Designing a minibinder for a DUF3868 protein

The target is a DUF3868 domain-containing protein from Bacteroidales, possibly just one domain of it. The site combines several strands with their neighbouring loops.

Target sequence: MRHLLLIMAIALLAVTSAHARKQSTTRNVRHATTALLQVGPSRDTIAVTDTAVRLSGYDKPLRATRESLFVTSSLDDTIRALRVKLDYYDMSGRRLHSRDVDITADIPPADTRCVDFKSWDTQKSFYYHLGPKPRRGTATPYKVEAHVVYVITDSR

The starting binder has 80 residues: MRYRILKARYDEDLDAFKLYVLDRRTRRIYLVVIKDGEPKVYFLDNFPNHGEYAEEEYPRDPEFDRVIRIAYRRYLRRRR

Every structure and binding outcome here is computed, not measured. Each design changes the best design so far and is compared with it; changes carry forward only when it takes the lead.

1. What does R4T/E12A do to the starting binder? It is predicted to bind more weakly. On the binder's first strand, R4 loses a salt bridge to target D111 and a hydrogen bond to the backbone of target T112. In a loop, alanine cannot keep E12's salt bridge to target R63. The pose shifts, and either change could be responsible.

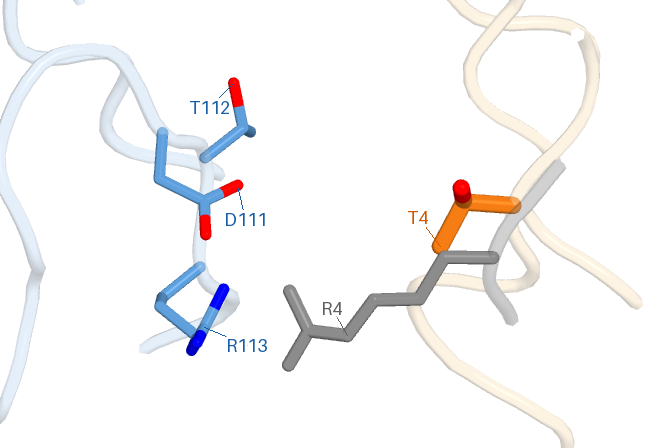
R4T beside target D111, T112 and R113, with the old side chain gray, the new one orange and target residues blue. Each close-up shows one of several predicted models, with close polar atoms joined by dashes; the text follows the consensus of the predictions, so the two can differ.

2. How does the loop pair F47M/P48L fare? It is predicted to be tolerated. F47 packs against target L55, Y58 and V144 through A146, whereas methionine lies against target G57, Y128 and L130. Leucine only brushes target Y58, where proline packed. The new contacts may offset the old.

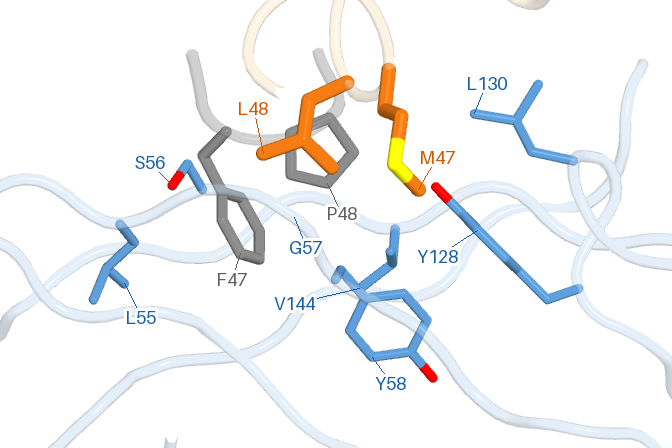
F47M/P48L near target L55, Y58, Y128 and L130, with the old binder laid onto the new pose.

3. What about Y20L/Y53I? The predicted loss is large. Y20, on the second strand, hydrogen-bonds to target D59 and packs on target F70, while loop residue Y53 grazes target Y58. Leucine has neither ring nor hydroxyl, which may matter, but the new pose is too uncertain to interpret.

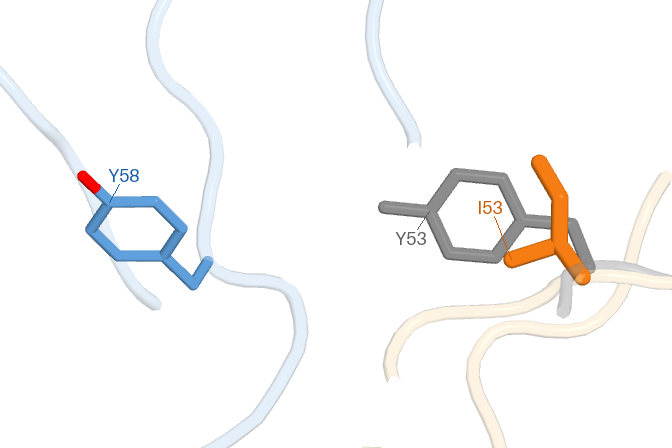
Y53I beside target Y58, with the variant laid onto the earlier pose.

4. Where does L22N/H50D lead? It is predicted to bind far more tightly and becomes the best design so far. Loop residue H50 has no stable contact, but aspartate forms a salt bridge with target K143. On the second strand, asparagine gives up L22's packing on target T112, which binder I29 takes over. The charge pair plausibly drives the gain, though it is not tested alone.

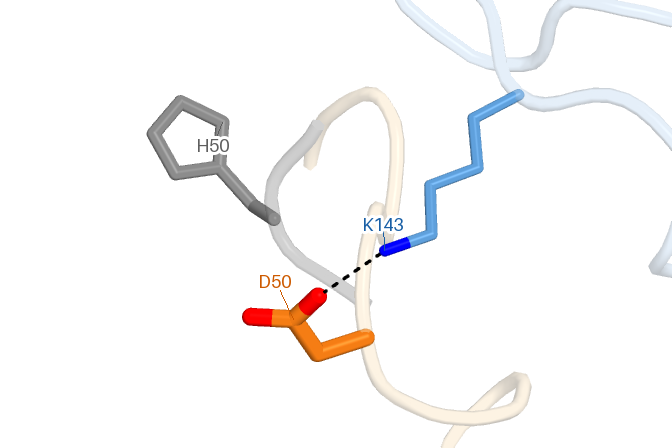
H50D beside target K143, with the old binder laid onto the new pose.

5. What follows from L6F/D11E/L14N/L44I? The set is expected to hurt. On the first strand, F6 still packs on target F70 and T112, but the longer E11 brings its negative charge near target D59. In the loops, N14 stays against target P132 and I44 adds a backbone hydrogen bond to target G57. Repulsion may contribute, as may binder E12 losing its salt bridge to target R63.

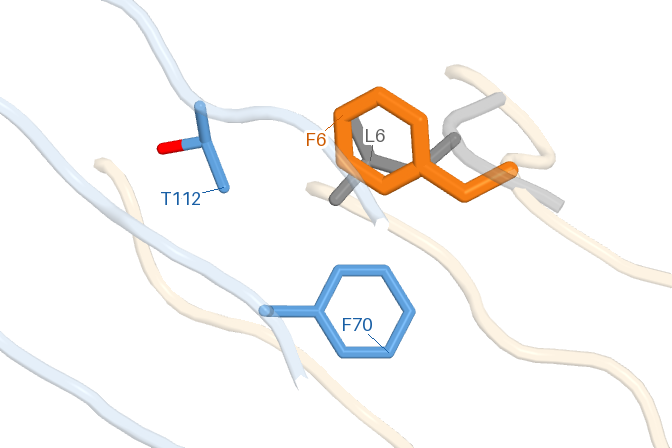
L6F beside target F70 and T112.

6. How do the loops respond to D13S/D50Y? With a large predicted loss. D13 packs on target L62 and P132 and pairs with target R63, while D50 pairs with target K143. Neither neutral replacement keeps a stable contact, and the pose moves. Removing both charges probably loosens the loops' hold.

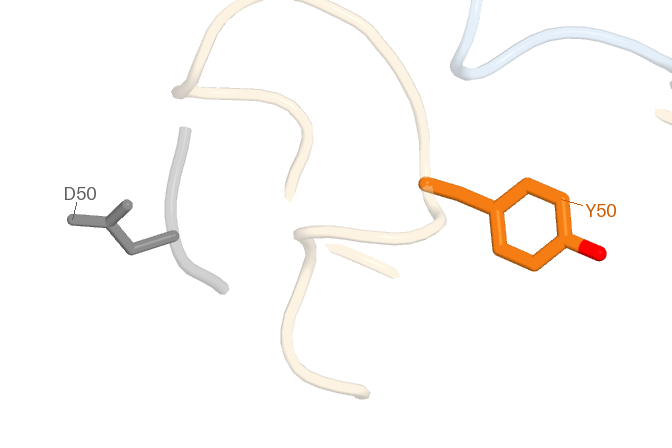
D50Y, with the old binder laid onto the new pose and no target residue near enough to draw.

7. What comes of Y20W/L44V/F47N/N49S? The combination is predicted to be advantageous and takes the lead. Tryptophan keeps a ring against target F70 but drops the hydrogen bond to target D59, which gains a salt bridge from binder K7. In the loop, V44 retreats from target G57, N47 sheds the phenylalanine's broad packing, and S49 loses already faint contacts. With so much packing gone, the contacts do not readily explain the gain.

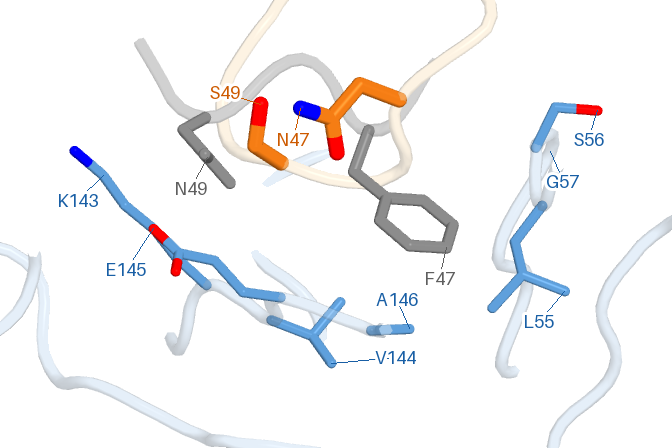
F47N/N49S near target L55 through G57 and K143 through A146.

8. And E12W/R27L? This design is predicted to bind far more weakly. Tryptophan loses E12's pairing with target R63. On the third strand, R27 leaves target S74 and A110, and leucine packs on target S56 and F70 in a shifted pose. Those greasy contacts apparently cannot replace the polar ones.

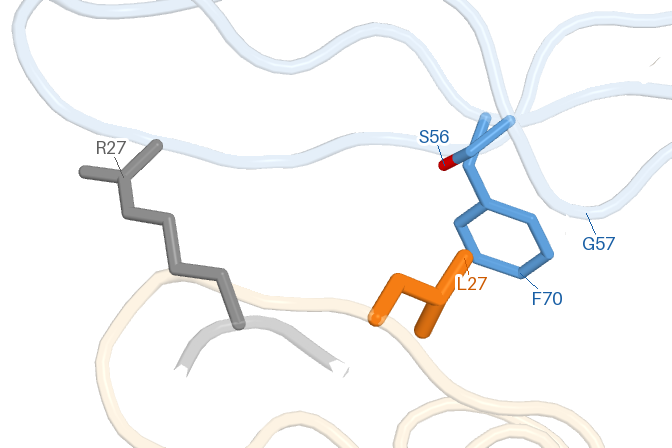
R27L near target S56, G57 and F70, with the old binder laid onto the new pose.

9. Does N46P/S49N alter anything? Predicted binding is about the same. Proline packs on target R54, which asparagine only skims, and position 49 has no stable contact either way. Little at the interface seems to depend on these loop side chains here.

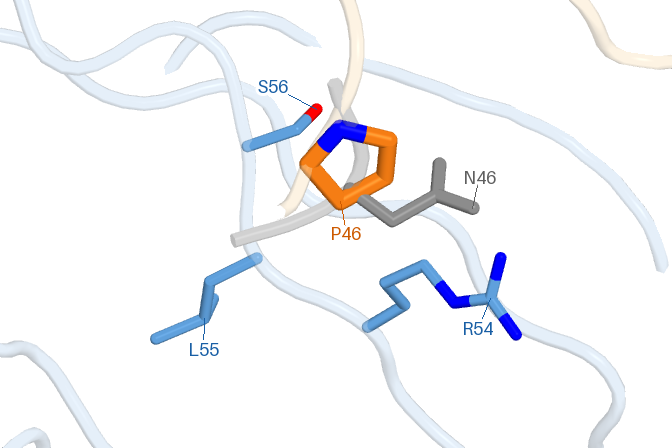
N46P beside target R54, L55 and S56.

10. What is the effect of K7R/D13Q? A predicted loss. On the first strand, arginine keeps K7's contacts with target S68 and F70, but not its salt bridge to target D59 or packing on target C114. Glutamine trades D13's pairing with target R63 for contact with target K133. Preserving a charge, as K7R does, need not preserve its partner.

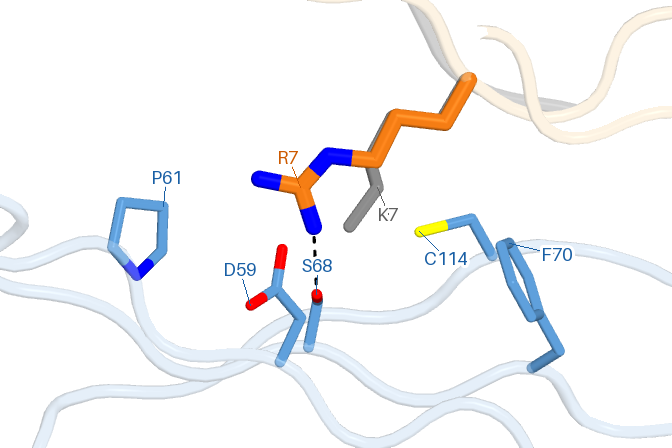
K7R among target D59, S68, F70 and C114.

11. How about E12F/E52M? The pair is predicted to be damaging. Phenylalanine still packs on target R63 but cannot form a salt bridge, while loop position 52 only grazes target L130 before and after. The missing charge at 12 is the likelier cause.

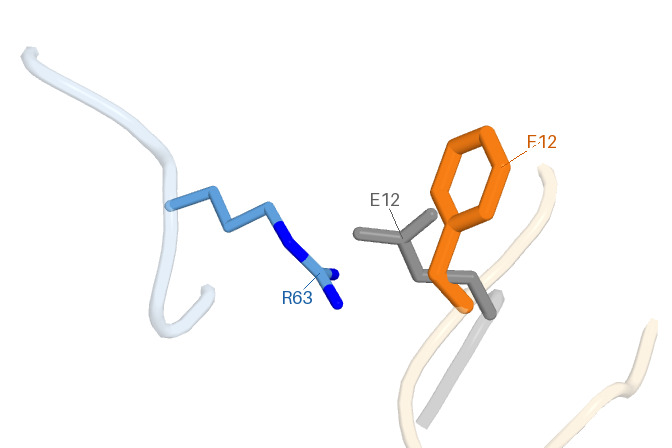
E12F beside target R63.

12. What happens with I29V/D50H? Binding is predicted to weaken. The smaller valine, on the third strand, still packs on target F70. Histidine loses the salt bridge to target K143, again suggesting that position 50 benefits from an acid.

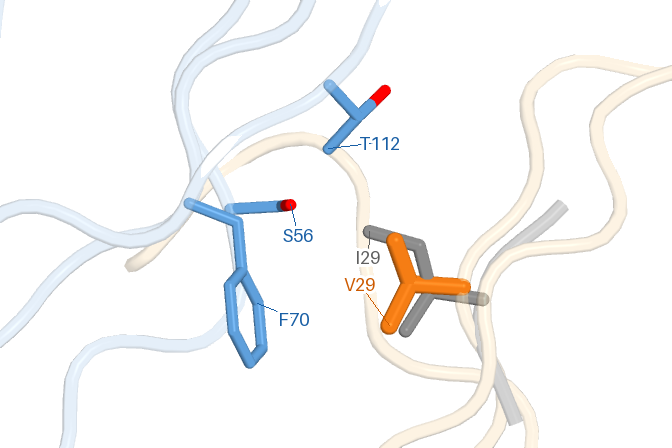
I29V near target S56, F70 and T112.

13. How does E12H/D45N/N46S/Y53F compare? It is expected to hurt. Histidine only brushes target R63, and neighbouring binder D13 loses its salt bridge to that arginine too. The other loop positions have faint contacts at most, around target R54 through Y58, so leaving R63 unpaired may be the main cost.

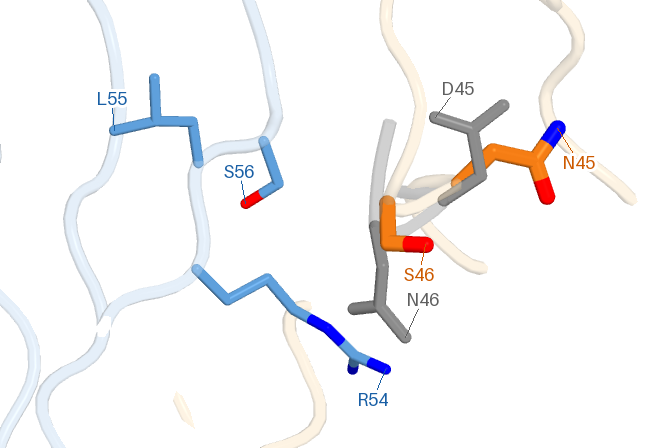
D45N/N46S near target R54, L55 and S56.

14. What do we get from P48V/G51Q? A predicted gain, and a new best design so far. Proline merely skims target Y128, whereas valine packs against target L55, S56, Y58 and V144. Position 51 stays marginal, near target L130. The branched, nonpolar valine probably suits this largely hydrophobic patch, though both changes arrive together.

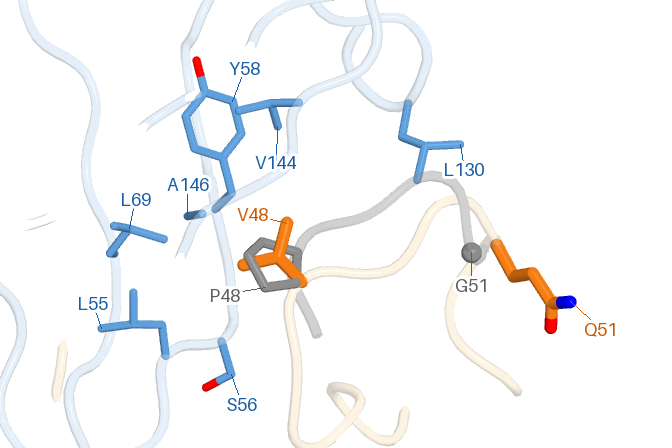
P48V/G51Q near target L55, Y58, L130 and V144.

15. What of D13V/D45P? It is predicted to be tolerated. Valine gives up the salt bridge to target R63 and packing on target P132, while position 45 still grazes target S56. Binder V48 gains contact with target A146, perhaps compensating. D13's charge thus appears dispensable in this setting.

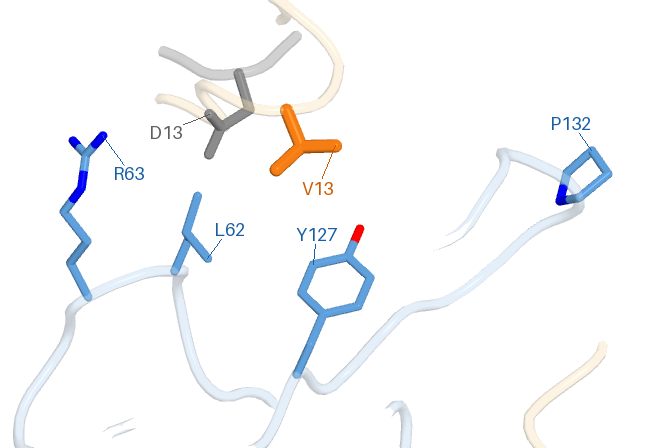
D13V near target L62, R63 and P132.

16. Where does R24K/N46P leave the binder? It is predicted to bind far more weakly. Lysine keeps loop residue R24's salt bridge to target D111. Proline loses N46's packing on target R54, and binder V48 comes off target L55, S56 and Y58. N46P was tolerated in design 9, so its rigidity may clash specifically with the V48 loop, although R24K could contribute.

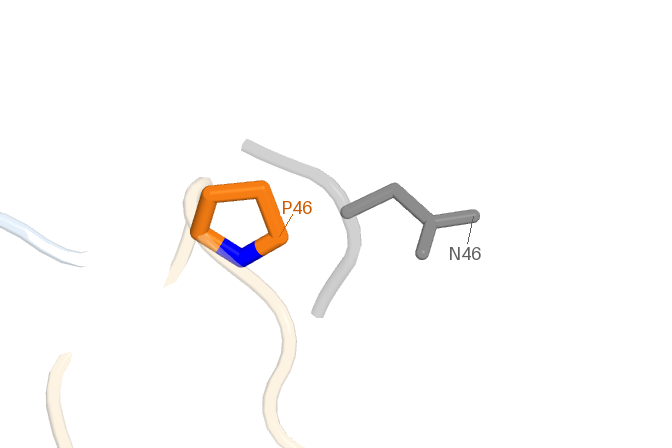
N46P, with the old binder laid onto the new pose and no target residue close enough to show.

17. What does R27D/V44Y/V48D/S49R bring? A large predicted loss. In a shifted pose, D27 leaves target A110 to pair with target R54, Y44 hydrogen-bonds to the target backbone at G57 and Y58, and R49 pairs with target E145. D48, however, loses all the valine's packing. A charge probably suits that hydrophobic patch poorly.

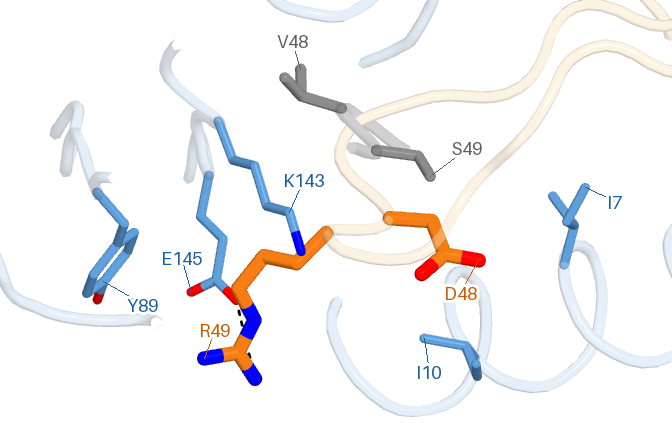
V48D/S49R near target Y89, K143 and E145, with the old binder laid onto the new pose.

Design 14 is the best overall, combining the changes of designs 4, 7 and 14. It is predicted to bind far more tightly than the start, with a confidently modelled interface: MRYRILKARYDEDLDAFKLWVNDRRTRRIYLVVIKDGEPKVYFVDNNVSDQEYAEEEYPRDPEFDRVIRIAYRRYLRRRR

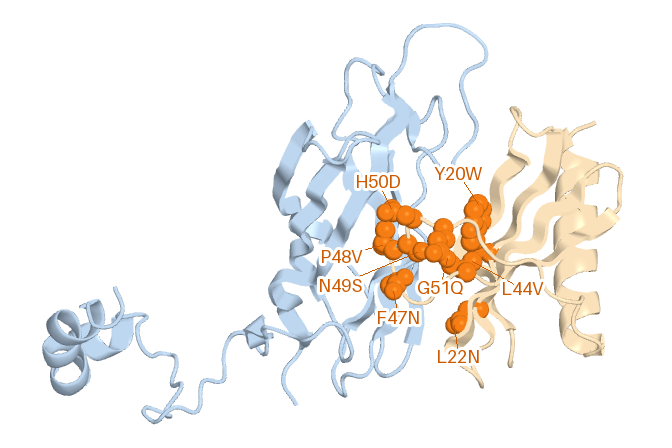
The final complex, with the target pale blue, the binder pale orange and changed side chains as orange spheres.

So what does this target want? The predictions favor nonpolar packing flanked by complementary charges, though no change is tested alone. Binder L6, K7, I29 and an aromatic residue at 20 cover target F70, while valine at 48 fits against target L55, Y58 and V144. Basic binder residues meet the target's acids: K7 and R9 at D59, R4 and R24 at D111. Acids are favored at binder position 12, facing target R63, and at 50, facing target K143, although the final model shows that last contact as packing rather than a salt bridge. Binder position 13 looks more forgiving.

The predictions argue against removing the acid at binder position 12 or 50, bringing an acid close to target D59, or putting one at binder position 48. They also caution against proline at 46 once V48 is in place.